Tuning a nanobody against a Methylomicrobium DUF4166 protein

The target is a DUF4166 domain-containing protein from Methylomicrobium, possibly a single domain of it. The site is a face of beta strands and their adjoining loops, with a mix of hydrophobic, small and charged residues.

Target sequence: MQWVLGAEWEALPLAIRSHYAISDPEESTLVTGSMIIDYPDWLRPALKLLRLGKALVDLKGGPMTVEVKKWRGEDSSVLCWHRHVQADDGRRCVFPSRMVSRRAHELVEYVGMGFGIRLRVHVEEGRLVYRSNGHLLKLGAVTLPIPDSLLLGRAVISEEALSDDSFLLRFEIVHPLWGRTYSYGGVFKITR

Starting nanobody: QVQLQESGGGLVQPGGSLRLSCAASGRISSISIMSWFRQAPGKEREFVATAFSSGDLTFYADSVQGRFTVSRDNAKNTVYLQMNSLKPEDTAVYYCAILILDRGGYFTRYWGQGTQVTVSS

Predicted starting complex, target first:
């Protein structure tokens, strides 16, 4: 994350910088928190299909208990994520992904079934902000670009520090024709 | 549109207690996150505490952990901050904030006007 953000890395508050600062292959970070997930009910069938590919969490409502573990992948360009989301009634979702650094301010987050999300990342007013810049599907040696408008729309994710060890997370997907198609928000604390 | 009204601020001696209240009015979804922030003179606004709509799920800044307790009454859309063992460093304007899911499905934050808390002998 540091080399992707370059000079903007120094503008990150401690709570955000510390859970991304993984330089040692044996290190991991753990954040825990709670979030609320919402989406229109008419999109539930599409989200259940995406859930089969482990692309999104199809739980709705909240608060959900969330644990997020991150560690370094095979080299410093890969950041592995493991998200565990649990509803109060005991339903669970696991959302693993790999975030691959491409160049300055550009990442791809790969989820299941060869799907990836191209992300531009910046620090804006002390917040870490990701914006989607298209999707892709990896089929062996071939990579197919997919416009965001053929899926759920464009995603914006932000992390805003609340203290030295806590932050607010917001995530929204907005389609140009259908409006908001998926959102979640929550508060997280660094526990490692 | 959501409006927030804080109350309960005042002057108190070191070691004393105060209870702040924040009542939210307007269209409020059943899912919300209510928070307390504070701003001392010449400093940036800082986080104090957060309560989710469940009321049992709370988060605190390290500087107030163990001394402050946040709670909610969802029937009244009101969040409380019980401040015990107050120190001069707790002197600030205390702001209430709510993050709600609006009718469009966006998380929107609203702020109160603040209430003054002064801790001095």
């Amino acid at each position: 994350m540091q080399w992707v953000l370059g000079a903007e890395w120094e503008a990150l508050p401690l709570a955000i910088r510390s859970h991304y600062a993984i330089s040692d292959p044996e290190e991991s970070t753990l954040v825990t928190g709670s979030m609320i997930i919402d989406y229109p009910d008419w999109l539930r069938p599409a989200l259940k299909l995406l859930r089969l590919g482990k692309a999104l969490v199809d739980l709705k409502g909240g608060p959900m208990t969330v644990e997020v573990k991150k560690w370094r992948g095979e080299d410093s360009s890969v950041l592995c994520w493991h998200r565990h989301v649990q509803a109060d009634d005991g339903r669970r979702c696991v959302f693993p992904s790999r975030m691959v650094s491409r160049r300055a301010h550009e990442l791809v987050e790969y989820v299941g079934m060869g799907f990836g999300i191209r992300l531009r990342v910046h620090v804006e007013e002390g917040r870490l902000v990701y914006r989607s810049n298209g999707h892709l599907l990896k089929l062996g040696a071939v990579t197919l670009p997919i416009p965001d408008s053929l899926l759920l729309g464009r995603a914006v994710i932000s992390e805003e520090a609340l203290s030295d060890d806590s932050f607010l997370l917001r995530f929204e997907i907005v389609h140009p024709l259908w409006g908001r198609t998926y959102s979640y928000g929550g508060v997280f604390k660094i526990t490692r | 549109q959501v409006q927030l009204q804080e109350s309960g601020g005042g002057l108190v001696q070191p070691g004393g207690s105060l209870r702040l209240s924040c009542a939210a009015s307007g269209r409020i979804s059943s899912i919300s996150i209510m928070s307390w922030f504070r701003q001392a003179p010449g400093k940036e606004r800082e986080f104090v505490a957060t309560a989710f709509s469940s009321g049992d799920l709370t988060f605190y800044a390290d500087s107030v952990q163990g001394r402050f307790t946040v709670s909610r009454d969802n029937a009244k859309n009101t969040v409380y901050l019980q401040m015990n063992s107050l120190k001069p460093e707790d002197t600030a304007v205390y702001y209430c904030a709510i993050l709600i899911l609006d009718r469009g499905g966006y998380f929107t934050r609203y702020w109160g006007q603040g209430t003054q808390v002064t801790v001095s002998s």

Numbering runs sequentially along each chain, not by an antibody scheme. Every structure and binding outcome here is predicted by computation, and none is measured.

The starting nanobody meets the target through all three binding loops, CDR1 to CDR3, and part of its framework. Each variant carries substitutions in the nanobody and is compared with the reference, the best design so far, which at first is the starting sequence.

Tyr106Trp enlarges a CDR3 ring that rests on target Glu172, Val174 and Arg180. Versus the reference, it is predicted to bind worse. No reliable pose emerges, and the bulkier indole may not fit where the tyrosine lies.

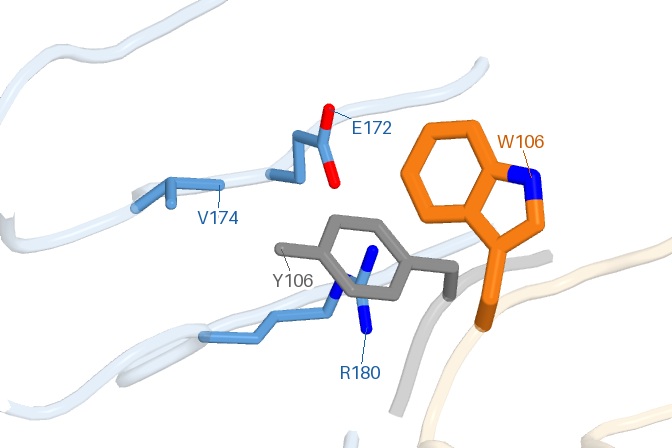
Tyr106Trp beside target Glu172, Val174 and Arg180, with the old side chain gray, the new one orange and target residues blue. Throughout, dashed lines are the polar contacts of just the one model drawn; the text counts only contacts that most of the models share.

Leu101Gln puts a polar amide in place of a CDR3 leucine that lies against target Asp38. Predicted binding is worse than that of the reference, and the pose becomes uncertain. Despite its acidic neighbour, this position may need nonpolar surface more than a hydrogen bond donor.

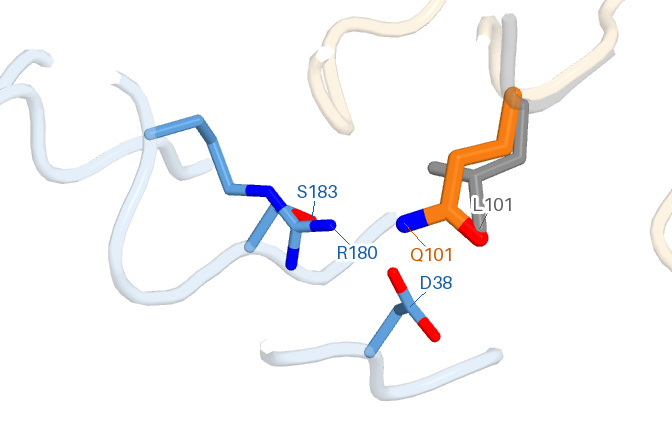
Leu101Gln, overlaid on the earlier pose, with target Asp38, Arg180 and Ser183.

Ile31Asp introduces an acid in CDR1, where the isoleucine touches target Ile36 and Gly61. In silico, affinity improves, and this variant becomes the reference. The aspartate still meets Ile36 but leaves Gly61. No new contact explains the gain, though a polar group may suit a partly exposed position.

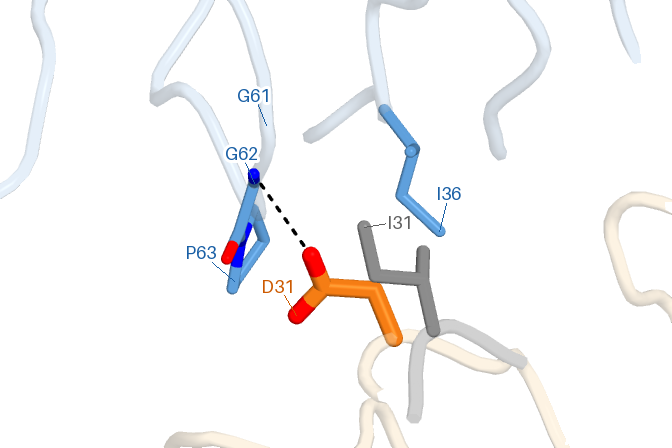
Ile31Asp with target Ile36, Gly61, Gly62 and Pro63.

Tyr106Lys trades the ring lying on target Glu172, Val174 and Arg180 for a flexible cation. Versus the reference, it is expected to bind worse. The nanobody docks differently, and the lysine forms a salt bridge with target Glu125 instead of nearby Glu172. The charge apparently cannot replace the ring's packing.

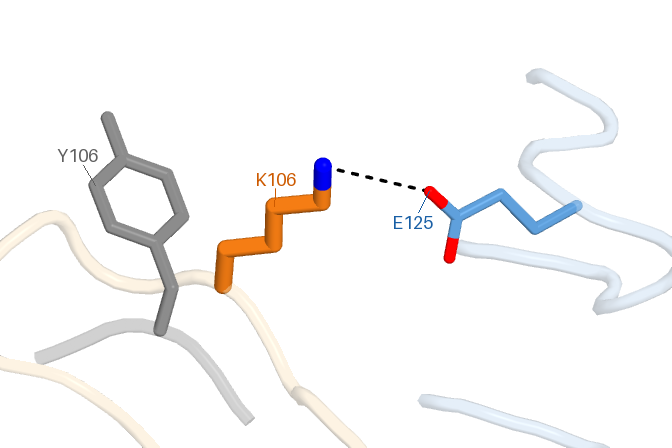
Tyr106Lys with target Glu125, the old binder overlaid on the new pose.

Ser32Gly removes a CDR1 side chain that only grazes target Ile36. Modelled binding is far worse than that of the reference, with no dependable pose. So faint a contact hardly accounts for this, but glycine may leave the loop too flexible.

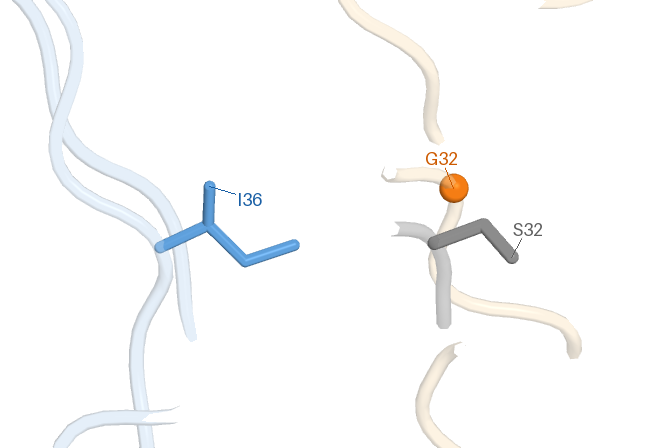
Ser32Gly with target Ile36.

Tyr106Ala cuts the ring that covers target Glu172, Val174 and Arg180 back to a methyl group. Computed affinity falls steeply relative to the reference, and no convincing complex forms. With larger, charged and smaller replacements all behind, the size and flat shape of tyrosine seem to matter.

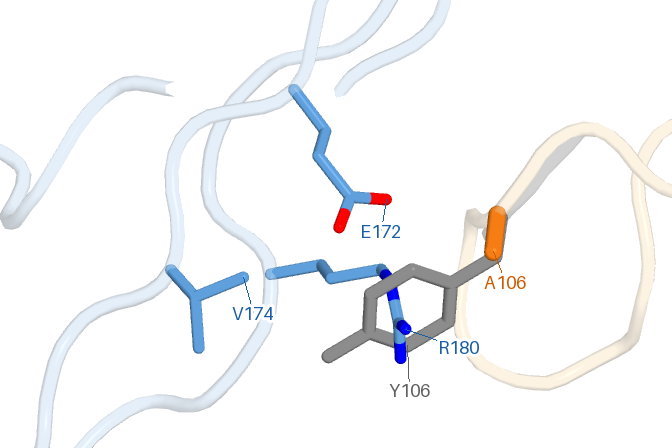
Tyr106Ala with target Glu172, Val174 and Arg180.

Gly104Ser adds a small side chain where CDR3 just brushes target Arg180. Versus the reference, it is predicted to bind far worse, and its placement is unreliable. Glycine allows backbone angles that other residues disfavor, which this loop may need.

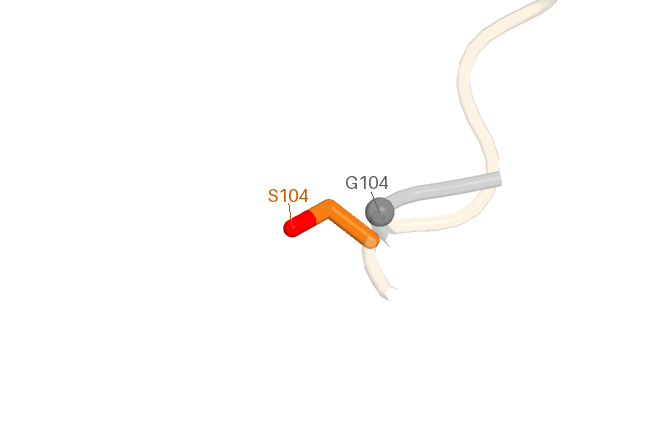
Gly104Ser, with no target residue near enough to draw.

Phe52Met and Phe107Trp come together. In CDR2, Phe52 contacts target Ser34, Pro63 and Val187. In CDR3, Phe107 sits against target Ile36, Arg170 and Ser183 to Gly185, with a backbone hydrogen bond to Glu172. Predicted binding is worse than that of the reference, and no pose is trustworthy. Tryptophan could crowd the well-surrounded position 107, but the two effects cannot be separated.

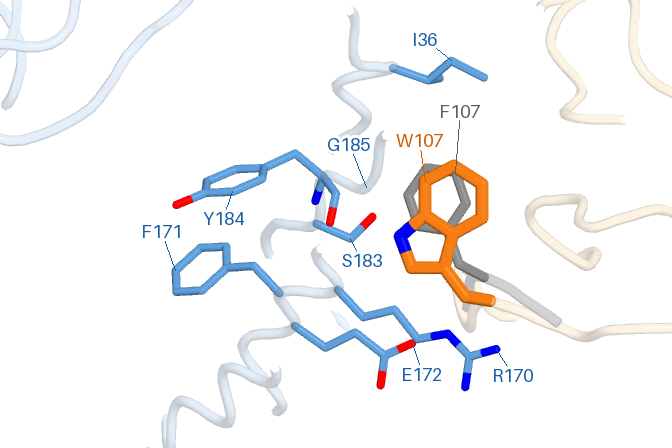
Phe107Trp with target Ile36, Arg170, Glu172 and Ser183 to Gly185.

Tyr106Ile with Phe107Leu makes both neighbouring CDR3 rings aliphatic, where they cover the target from Ile36 across to Arg180. In silico, affinity declines sharply relative to the reference, with no settled pose. Hydrophobicity alone seems insufficient here, although neither substitution can be blamed individually.

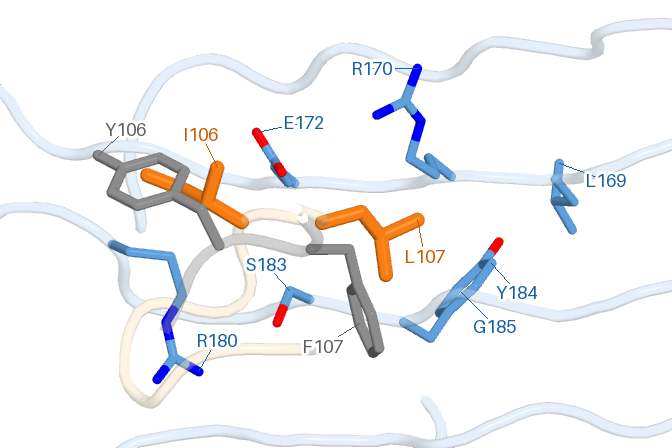
Tyr106Ile and Phe107Leu, overlaid on the earlier pose, with target Arg170, Glu172, Arg180 and Ser183 to Gly185.

Gly104Thr places a branched side chain at the glycine that skims target Arg180. Versus the reference, it is modelled to bind worse. Threonine keeps that faint contact, and nanobody Phe47 gains a backbone-to-backbone hydrogen bond with target Leu162. The loop again seems to prefer glycine, but the contacts do not explain why threonine costs less than serine.

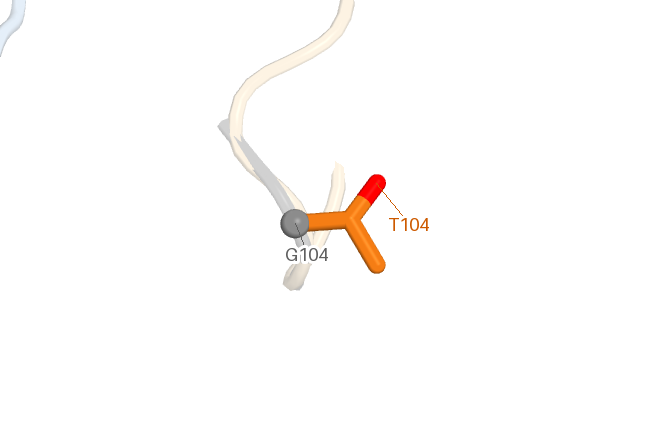
Gly104Thr, with no target residue within drawing range.

Leu101Ile swaps the leucine on target Asp38 for its isomer. Expected binding is worse than that of the reference, and the pose is doubtful. Since size and hydrophobicity scarcely change, branching next to the backbone is a plausible cause.

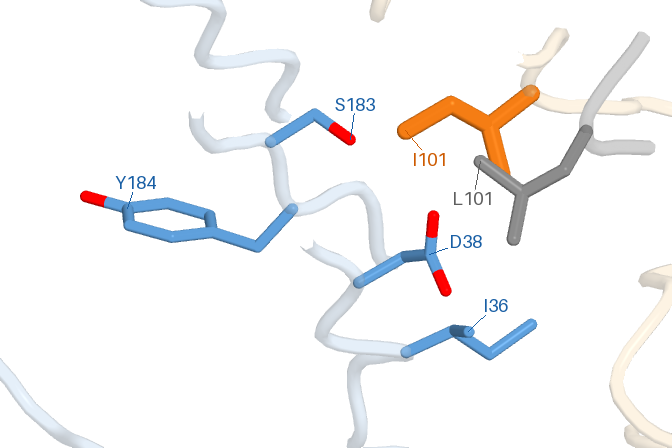
Leu101Ile, overlaid on the earlier pose, with target Ile36, Asp38, Ser183 and Tyr184.

Phe59Trp expands a CDR2 ring that leans on target Val187 and Lys189. Computed affinity drops far below that of the reference, and no credible pose remains. There may be too little room for an indole against these strands.

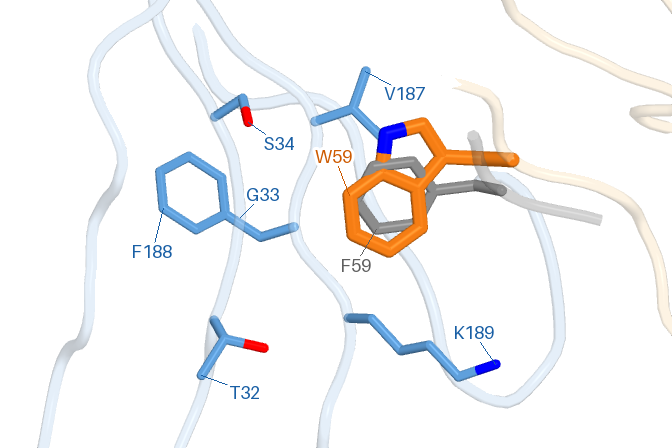
Phe59Trp with target Thr32 to Ser34 and Val187 to Lys189.

Ser54Gln lengthens a CDR2 residue that touches target Pro63. Versus the reference, it is predicted to bind far worse, with no well-defined pose. A short side chain may be what lets the two loops approach closely.

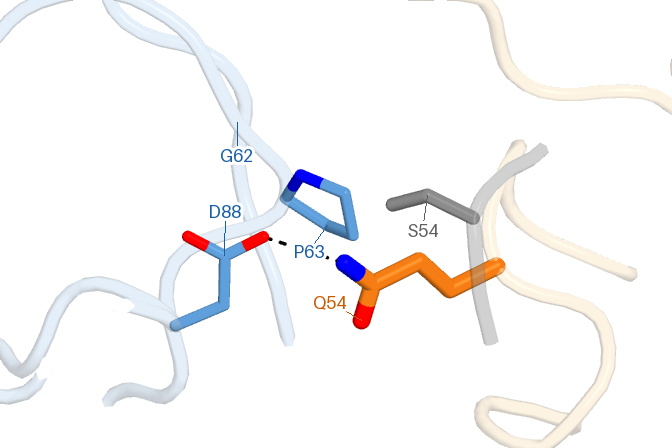
Ser54Gln with target Gly62, Pro63 and Asp88.

Tyr106Trp with Phe107Ile enlarges the ring on target Glu172, Val174 and Arg180 and removes the one on Ile36, Arg170 and Ser183 to Gly185. Modelled binding is far worse than that of the reference, and the pose is unresolved. Tyr106Trp alone cost less, which suggests that losing Phe107 adds harm, though the reference has since gained Asp31.

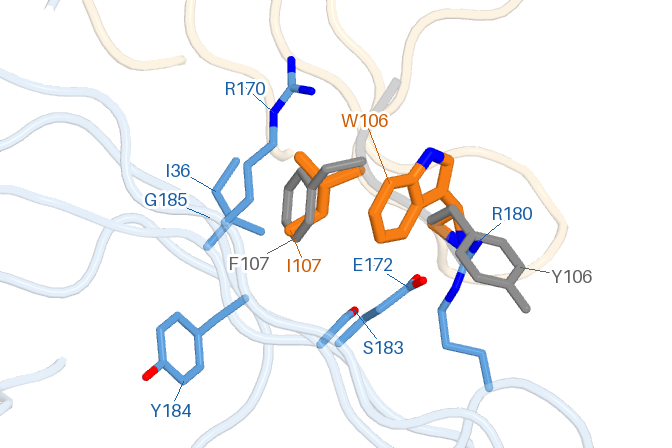
Tyr106Trp and Phe107Ile with target Ile36, Arg170, Glu172, Arg180 and Ser183 to Gly185.

Arg109Leu removes a CDR3 charge that forms a salt bridge with target Glu160 but also lies close to target Arg170. In silico, affinity improves greatly, and this variant, which retains Asp31, becomes the reference. The leucine packs against target Leu168, as nanobody Leu99 now does too. Nanobody Ile33 reaches target Met35, and nanobody Arg45 hydrogen bonds to the backbone of target Leu162. Meanwhile, the nanobody's Phe47 leaves target Leu162, and its Phe52 and Phe59 leave target Val187. Relieving charge repulsion and covering a hydrophobic patch probably outweigh the lost salt bridge.

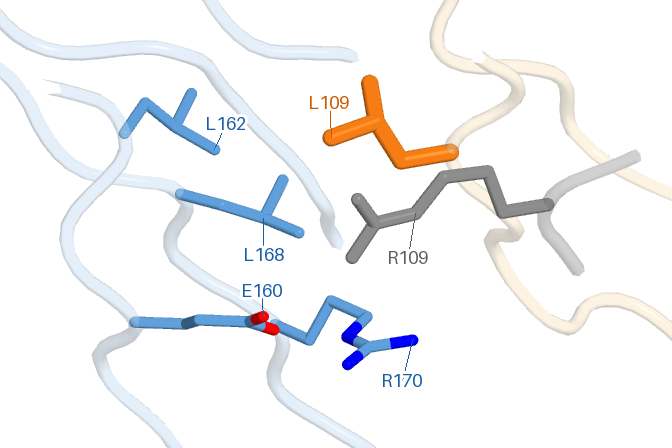
Arg109Leu with target Glu160, Leu162, Leu168 and Arg170.

Ser32Asn with Phe52Gly alters the serine that grazes target Ile36 and deletes the ring now resting on target Ser34 and Pro63. Versus the reference, the pair is predicted to bind better, and both are carried forward. Asn32 lightly touches target Ile36 and Pro63, while Gly52 makes no consistent contact. Nanobody Asp31 picks up target Gly61, and nanobody Leu57 loses target Pro63. Removing the ring may let the loops resettle, but neither substitution is tested alone.

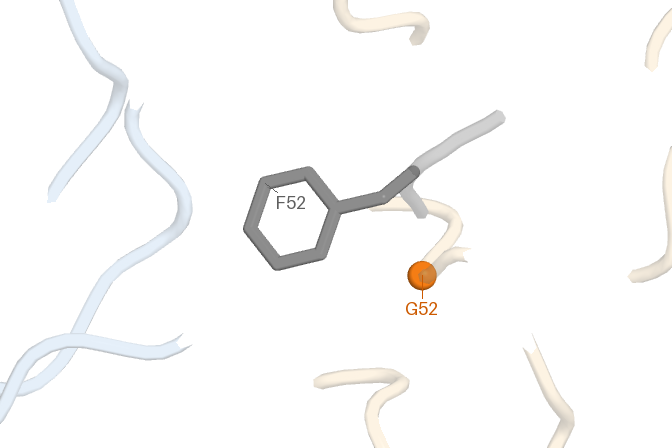
Phe52Gly, the old binder overlaid on the new pose, with no target residue near enough to draw.

Leu101Tyr puts a ring in place of the leucine on target Asp38. Predicted binding is on par with that of the reference, which stays unchanged. The tyrosine touches target Ile36 as well as Asp38, and nanobody Asp31 and Leu57 gain target Gly62 and Thr65, respectively. Extra contacts thus bring no clear advantage. Unlike glutamine and isoleucine, tyrosine offers ample nonpolar surface without branching beside the backbone, which may be why it is tolerated.

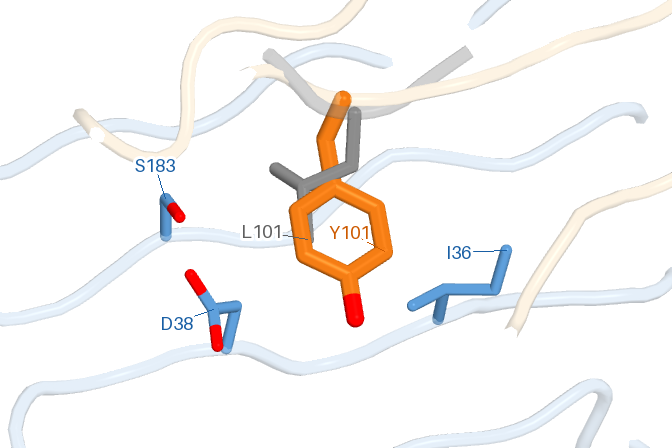
Leu101Tyr with target Ile36, Asp38 and Ser183.

Ser35Arg places a long cation at a CDR1 serine in marginal contact with target Val187. Computed affinity declines steeply relative to the reference, and no reliable pose is found. Arginine probably lacks both room and a charge partner over this largely nonpolar patch.

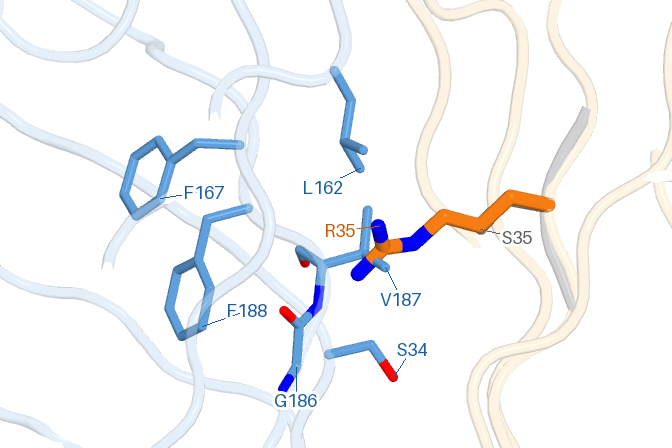
Ser35Arg, overlaid on the earlier pose, with target Ser34, Leu162, Phe167 and Gly186 to Phe188.

The best design overall carries Ile31Asp, Ser32Asn, Phe52Gly and Arg109Leu. It is predicted to bind far better than the starting nanobody, and its interface is modelled with confidence.

Best design: QVQLQESGGGLVQPGGSLRLSCAASGRISSDNIMSWFRQAPGKEREFVATAGSSGDLTFYADSVQGRFTVSRDNAKNTVYLQMNSLKPEDTAVYYCAILILDRGGYFTLYWGQGTQVTVSS

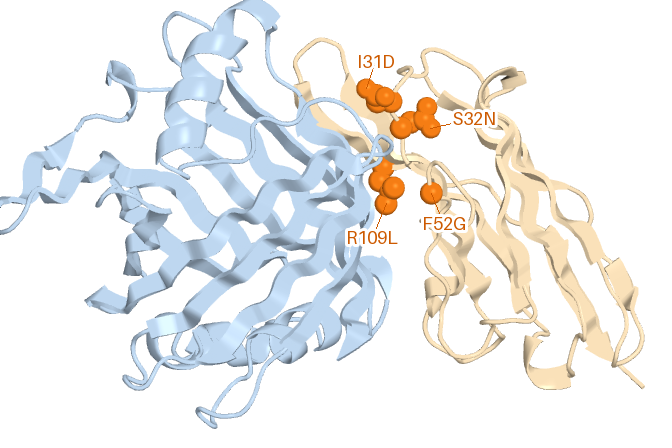
The whole final complex, with the target pale blue, the binder pale orange and the side chains that differ from the start as orange spheres.

The predictions favor a binder that covers this target's strands with well-fitted nonpolar side chains. Nanobody Leu109 lies on target Leu162 and Leu168, supported by nanobody Phe37 and Leu99. Nanobody Phe107 spans target Ile36, Arg170 and Ser183 to Gly185, next to Tyr106 on target Glu172, and no tested replacement of either ring matches it. Nanobody Ile33 and Phe59 cover the target strand from Thr32 to Ile36, and position 101 takes leucine or tyrosine against target Asp38. Polar contacts complete the interface, with nanobody Asp62 paired to target Lys189 and the backbone of nanobody Gly105 bonded to target Ser183.

Elsewhere on the nanobody, the predictions favor aspartate at 31, Asn32 together with Gly52, glycine at 104, and the original serines at 35 and 54. They disfavor arginine at 109 beside target Arg170, glycine at 32, glutamine or isoleucine at 101, and tryptophan in place of the rings at 59 and 106.